The target is a Retrotransposon Copia-like N-terminal domain-containing protein from Triticinae.

Target sequence: MSSSSSTVQASLGQVAEKLTRTNYVLWRAQVTPQLRGAGFFGYVDGTMPEPVKFLTTKDKDGKEEKTPNPLHPIWFREGQQVLGYLLNTLTKEVLVQVTSIA

Starting nanobody, numbered sequentially along the chain: QVQLQESGGGLVQTGGSLRLSCKASGRTSSIFYEAWSRQAPGKQREFVASIRAATNITYYSGSVKGRFTVSRDNAKETVYLQMNDLKPEDSAVYYCAALFRLTPGSKGEQPIYWGRGTQVTVSS

Backbone model:
């Protein structure tokens, strides 16, 4: 499977200022409408949670079989692209703090 | 409570075209994502193409990019898969799926509804 990582980036606009320790309200006011307008906000508010990793299907003999859900990697990749967009809107100062906690 | 019905499959020669349809009925307002997958005999079901319901952002597998186009008619609650330049390796049962947004604050796995599938056979 291949998806265009540029599709998420192309759908989302730049922020006027990157997130600092002091401008969260302004930053959120710019980021949130873009995520909602592009349909990605469900990754932030939890309304697009991880789908099942495996489907239960029947093989040629009627026996139950678990096979990879082909939609799970699509969800994962899109979610990672949204995360990458958000990280790119952070100043280096904030980014270091977020990644050092992880 | 969503039902998905695929149509438009059939037999076609190599290089030909088909247009598949997937009509959704029932409680469709929470659908945020619709997708096509396919399964050939002896193979696992694989992703083909998808479209977001509100924004029409599309994704394609590498094997179909440039040959297939997914689109949506919101008034008809129908997703289409235009398949051009068909090859024998495109032969499969094509399944439509719809992914639903959860209510904010709820927990659980994302609900996925699958259609029954439509057969596409590409002869050489």
């Amino acid at each position: 499977m291949s998806s265009s990582s540029s599709t998420v980036q192309a759908s989302l606009g730049q922020v006027a200022e990157k997130l600092t320790r002091t401008n969260y309200v302004l930053w959120r006011a710019q980021v949130t409408p873009q995520l909602r307008g592009a349909g990605f906000f469900g990754y932030v508010d939890g309304t697009m949670p991880e789908p099942v990793k495996f489907l239960t299907t029947k093989d040629k003999d009627g026996k139950e079989e678990k096979t990879p859900n082909p939609l799970h990697p699509i969800w994962f990749r899109e979610g990672q692209q949204v995360l990458g967009y958000l990280l790119n809107t952070l100043t280096k100062e904030v980014l270091v703090q977020v990644t050092s906690i992880a | 409570q969503v039902q998905l019905q695929e149509s438009g499959g059939g037999l076609v020669q190599t290089g030909g075209s088909l247009r598949l349809s997937c009509k959704a009925s029932g409680r469709t307002s929470s659908i945020f994502y619709e997708a096509w997958s396919r399964q050939a005999p002896g193979k696992q079901r694989e992703f083909v193409a998808s479209i977001r319901a509100a924004t029409n952002i599309t994704y394609y597998s590498g094997s179909v990019k440039g040959r297939f186009t997914v689109s949506r008619d919101n008034a008809k609650e129908t997703v289409y898969l235009q398949m051009n330049d068909l090859k024998p390796e495109d032969s499969a049962v094509y399944y439509c799926a719809a992914l639903f947004r959860l209510t904010p604050g709820s927990k659980g796995e994302q609900p996925i509804y699958w259609g029954r599938g439509t057969q596409v056979t590409v002869s050489s």

All structures and binding effects described here were computed, and none was measured in a laboratory.

The first variant made the swaps Y33V and R52W in the nanobody. Y33, in CDR1, lay against the target's I74. R52, in CDR2, formed a salt bridge with the target's E78, hydrogen-bonded to the G39 backbone and touched F40. Predicted affinity decreased, and the starting design remained the template. No reliable binding pose emerged. Tryptophan cannot pair its charge with E78 as arginine can, a plausible cost, though the smaller side chain at 33 may also have mattered.

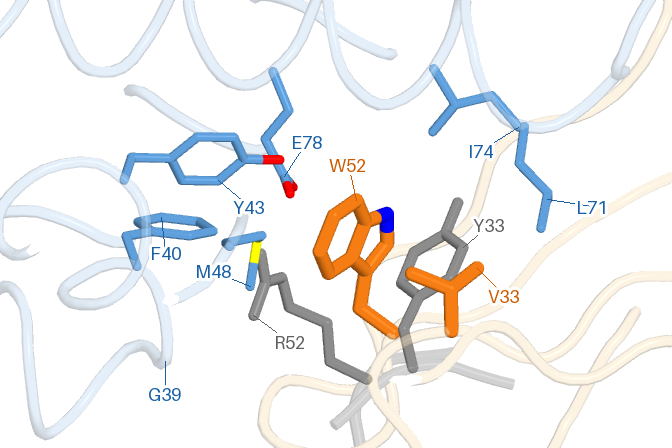
R52W and Y33V near the target's G39, F40, I74 and E78, with old side chains gray, new ones orange and target residues blue. Here and below, any dashes link polar atoms that lie close in one sampled model; the text goes by what most predictions agree on, which may be fewer bonds.

Next came F32I and I112E. F32, in CDR1, rested on the target's M48, while I112, in CDR3, only grazed P51, N69 and L71. This variant was predicted to bind much more tightly and became the template. I32 kept M48 and also reached P49. E112 settled against P51 and hydrogen-bonded to N69 and the V52 backbone. Glutamate probably suits this spot because it can accept hydrogen bonds that isoleucine cannot, but the gain belongs to the pair of swaps.

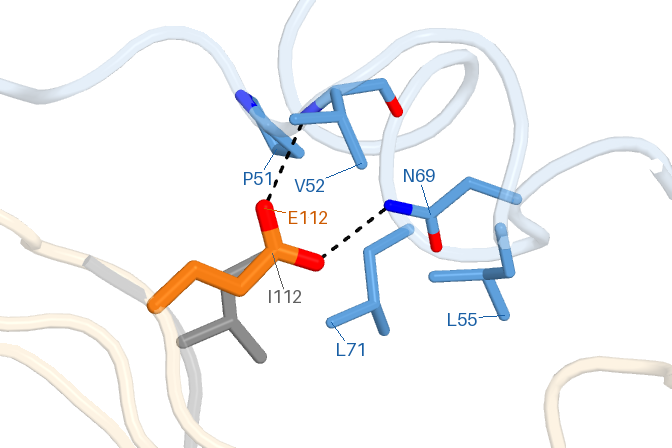
I112E beside the target's P51, V52 and N69.

F100L and R101L changed neighbors in CDR3. F100 brushed the target's T47 and P49, and R101 leaned on T47. The variant came out behind in the prediction. L101 still met T47 and L100 still skimmed P49, while the nanobody's framework residue F47 lost the target's L71. These modest shifts offer no clear explanation.

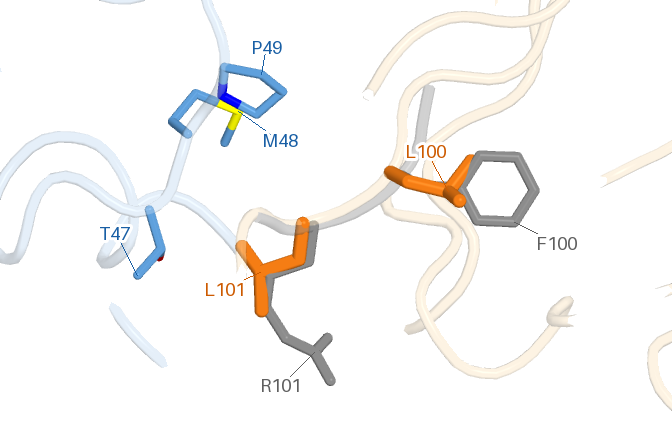
R101L and F100L near the target's T47, M48 and P49.

Y33D was then paired with A35L in CDR1. In the template, both old residues were in marginal contact with the target's L71, and Y33 also with P51. Predicted affinity fell sharply, and the complex could not be modelled with confidence. Leucine may be too bulky for the space near L71, although this variant could not separate that from the new charge at 33.

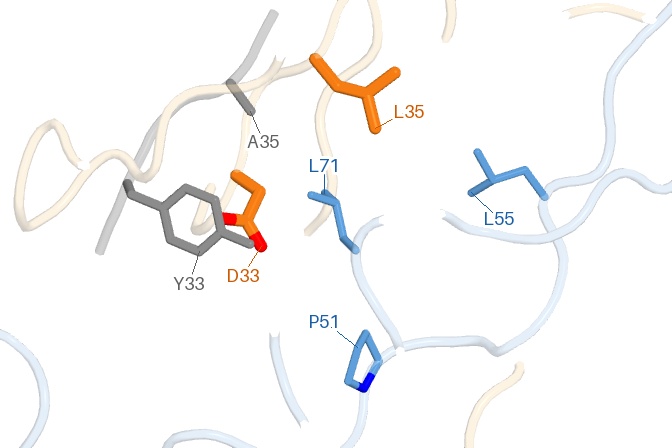
A35L and Y33D near the target's P51, L55 and L71.

Another variant combined Y33V with E112W. Y33 had little hold on the target, whereas E112 hydrogen-bonded to its V52 and N69. The predicted effect was strongly negative, with no dependable pose. Losing the glutamate's hydrogen bonds is a likely contributor.

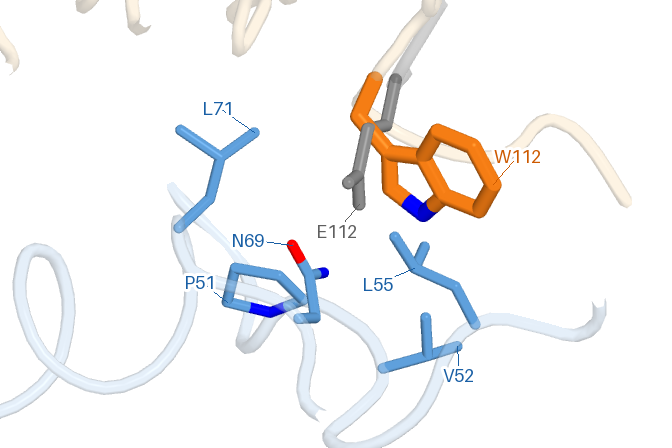
E112W beside the target's P51, V52 and N69.

L99F and L102F put aromatic rings into CDR3. Both leucines touched the target's P49, and L102 also lay against T47, with a hydrogen bond between their backbones. This design was expected to be a weaker binder. F99 spread onto P51 and L71, but F102 lost P49 while keeping the backbone bond, and the nanobody's R52 let go of G39 and F40. The larger rings may have nudged the nanobody out of position.

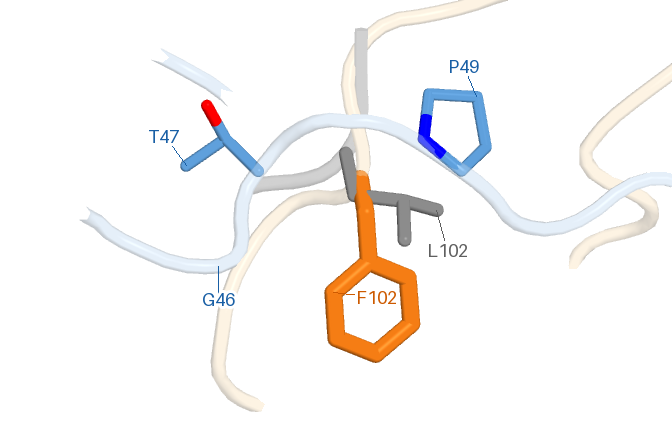
L102F near the target's G46, T47 and P49.

Y33K and L99Y replaced the tyrosine at the edge of the target's P51 and L71 and the leucine resting on P49. The variant came out far behind in the prediction. With no trustworthy pose, the cause was uncertain, though an aromatic ring at 99 had again accompanied a loss.

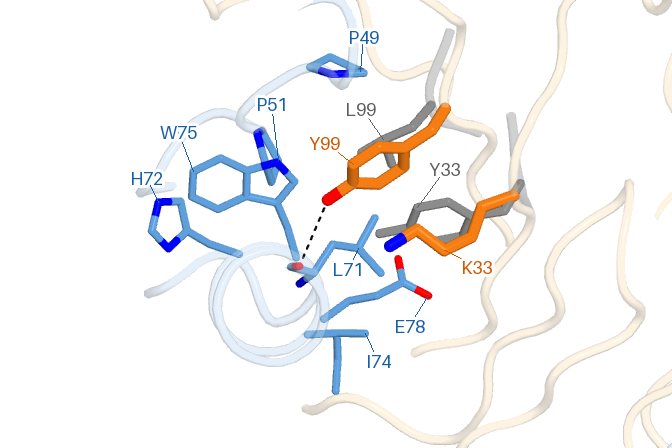
L99Y and Y33K near the target's P49, P51, L71 and E78.

R52Y and E112A altered polar contacts in different loops: R52 engaged the target's E78 and G39, and E112 its V52 and N69. Predicted affinity dropped steeply, and no convincing pose was found. Tyrosine lacks the positive charge and alanine has no side-chain hydrogen bonds to offer, so either swap could have been responsible.

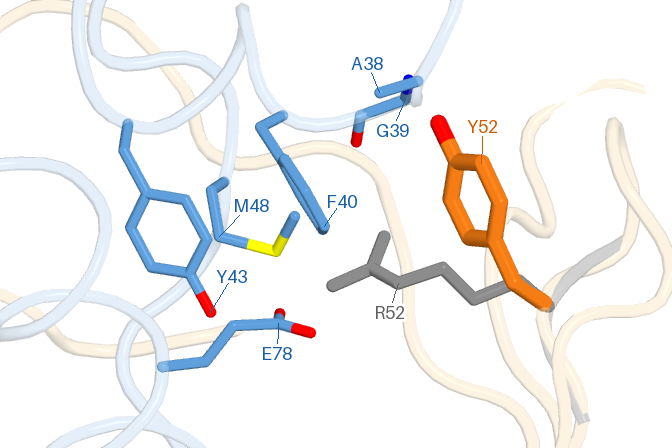
R52Y near the target's G39, F40 and E78, with the variant laid onto the template's pose.

A35V and P104S followed. A35 sat just within reach of the target's L71, and P104, in CDR3, touched T47. The variant was predicted to bind far more weakly. V35 did press against L71, and the nanobody's Y33 gained contact with L71 and I74. However, S104 made no lasting contact, and the nanobody's F47 lost L71. A larger residue at 35 may displace its neighbors, or removing proline may loosen CDR3.

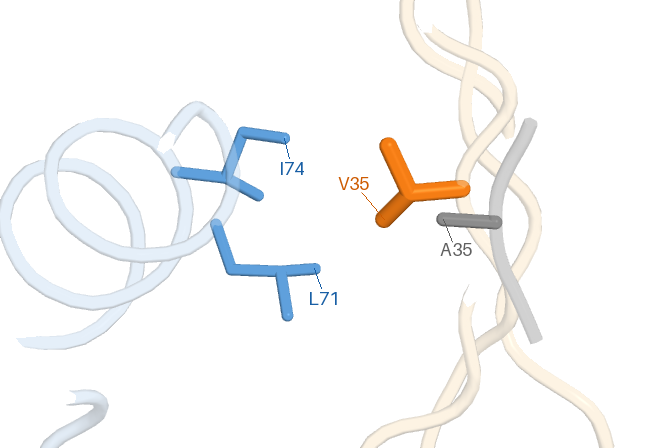
A35V beside the target's L71 and I74.

Y33D returned, this time with Q110N in CDR3. Y33 only skimmed the target's P51 and L71, and Q110 had no stable contact in the template. Predicted affinity increased, making this the new template. Neither new residue held the target steadily. Elsewhere, the nanobody's R101 gained a salt bridge with the target's D45, I57 met F40, and Y59 packed against E78. Any benefit was probably indirect. Since aspartate was tolerated at 33, A35L became the likelier cause of the earlier loss.

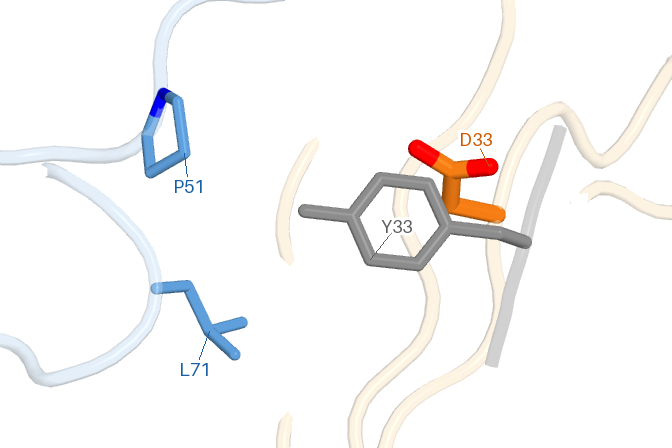
Y33D near the target's P51 and L71.

R52K and T55S were conservative swaps in CDR2. R52 formed the salt bridge with the target's E78 and a hydrogen bond to the G39 backbone, while T55 rested on A38. The variant came out ahead in the prediction and took over as the template. K52 preserved the salt bridge and lay along G39 and F40, without arginine's hydrogen bond to G39. S55 kept its contact with A38 and added a hydrogen bond to that residue's backbone. Slimmer side chains may fit this helix end better while keeping the charge and the hydroxyl. The gain came even though the nanobody's D33 now sat near the like-charged E78 and R101 lost its salt bridge.

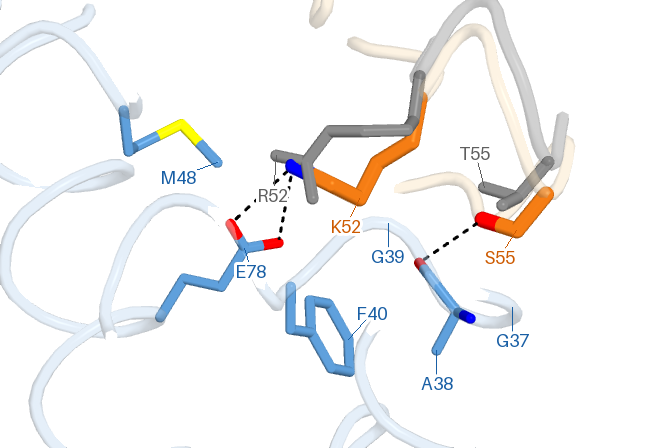
R52K and T55S near the target's A38, G39, F40 and E78.

L102Y and E112W were tried on this template, where L102 held the target's T47 and P49, and E112 bonded to V52 and N69. The result was expected to be a much weaker binder. Y102 hardly reached T47 and lost the backbone hydrogen bond. W112 lay against P51 and L71 but made none of glutamate's hydrogen bonds. Nonpolar contact apparently did not make up for these losses.

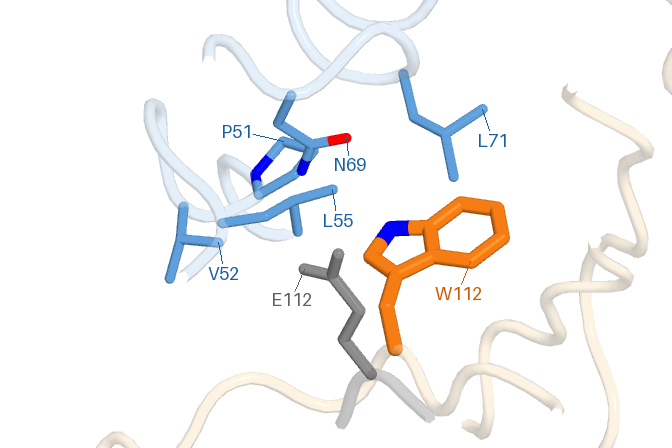
E112W near the target's P51, V52, N69 and L71.

D33F and E112S replaced the aspartate close to the target's E78 and the glutamate bonded to V52 and N69. Predicted affinity decreased greatly. F33 removed the like-charge pairing but only brushed L71 and I74, and S112 had no persistent contact. Serine can form hydrogen bonds, but it is probably too short to reach glutamate's partners.

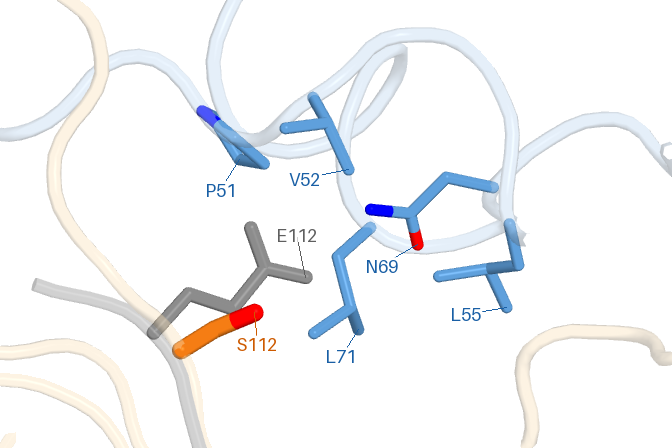
E112S near the target's P51, V52 and N69.

S55K and L102P each changed a residue bonded to the target's backbone, S55 at A38 and L102 at T47. The predicted effect was negative. K55 traded the A38 bond for one to the S11 backbone and touched G37 and A38. P102 stayed against T47 but lost both P49 and the backbone bond. Proline has no backbone NH to donate and restricts loop shape, either of which could explain that lost bond.

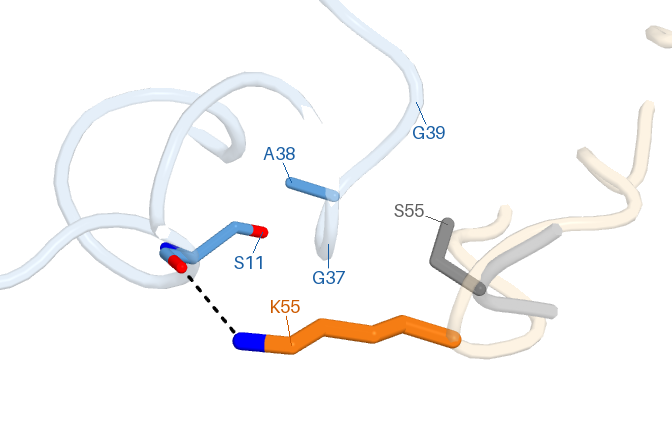
S55K near the target's S11, G37 and A38.

S55Q was combined with E112S, changing the side chains that hydrogen-bonded to the target's A38 and to its V52 and N69. The variant was predicted to bind much more weakly, and its pose was unreliable. The recurrence of E112S in a large loss cast suspicion on that swap, though the longer glutamine at 55 may have added to it.

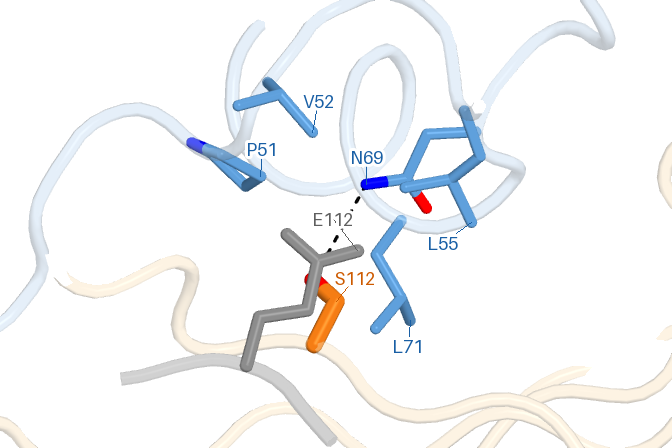
E112S beside the target's P51, V52, N69 and L71.

I32M and A54T changed the isoleucine on the target's M48 and a CDR2 alanine at the fringe of G37 and G39. This pair came out well behind in the prediction, without a confident pose. The contacts left the size of the loss unexplained, though branched threonine might crowd the nearby target backbone.

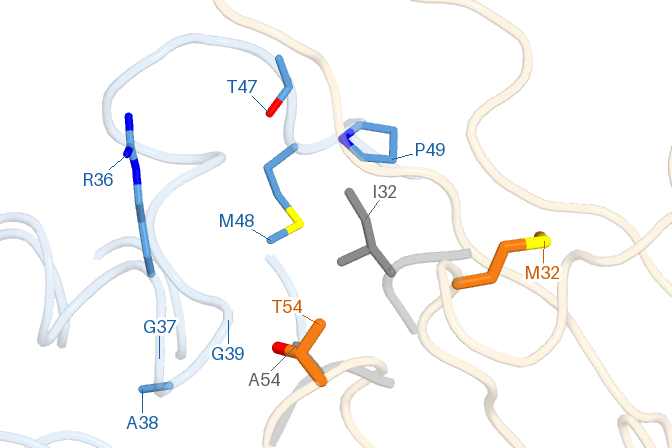
A54T and I32M near the target's G37, G39 and M48, with the variant laid onto the template's pose.

P111M and E112W altered adjacent CDR3 residues. P111 sat against the target's P49, and E112 hydrogen-bonded to V52 and N69. Predicted affinity decreased. M111 found no steady partner, and W112 again exchanged hydrogen bonds for packing on P51 and L71. The nanobody's N110 gained a bond to the target's T47 backbone, which may have softened the loss.

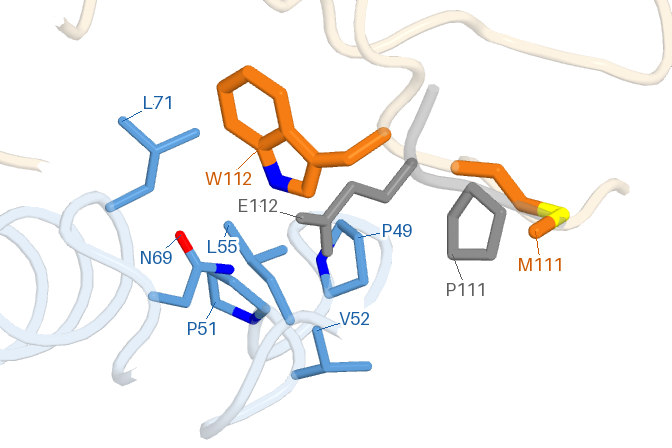
E112W and P111M near the target's P49, P51, N69 and L71.

The best design overall was the template carrying F32I, Y33D, R52K, T55S, Q110N and I112E. It was predicted to bind far more tightly than the starting nanobody, with a confidently modelled interface.

Final sequence: QVQLQESGGGLVQTGGSLRLSCKASGRTSSIIDEAWSRQAPGKQREFVASIKAASNITYYSGSVKGRFTVSRDNAKETVYLQMNDLKPEDSAVYYCAALFRLTPGSKGENPEYWGRGTQVTVSS

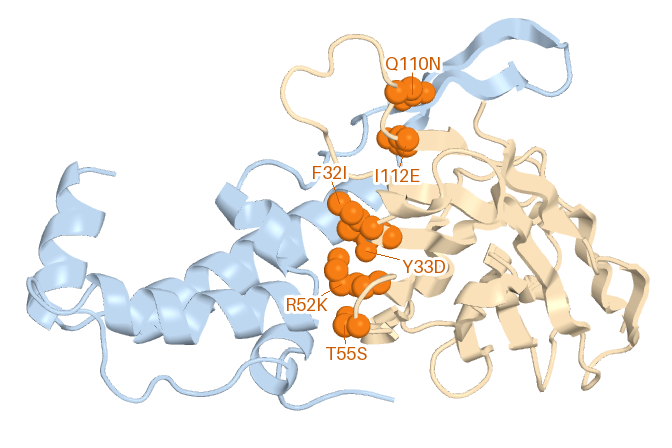
The final complex, with the target pale blue, the nanobody pale orange and side chains that differ from the start as orange spheres.

Against this target, the predictions favor well-placed polar groups around compact nonpolar contacts. Glutamate at nanobody position 112 reaches the target's V52 backbone and N69, and every variant that replaced it came out behind. In CDR2, they favor a positive charge at 52 for the target's E78, which Y59 also hydrogen-bonds to, and a small hydroxyl side chain at 55 for the A38 backbone. The nanobody's I32, L99, L102 and P111 cover the target's loop from T47 to P51, with L102 adding a backbone bond. Its framework residues F47 and W114 supply aromatic packing around the target's L71.

The predictions argue against aromatic rings at 52, 99, 102 and 112, anything larger than alanine at 35, long side chains at 55, and proline at 102. Because every swap was tested with a partner, these preferences are inferences, best supported where the same position changed in several variants.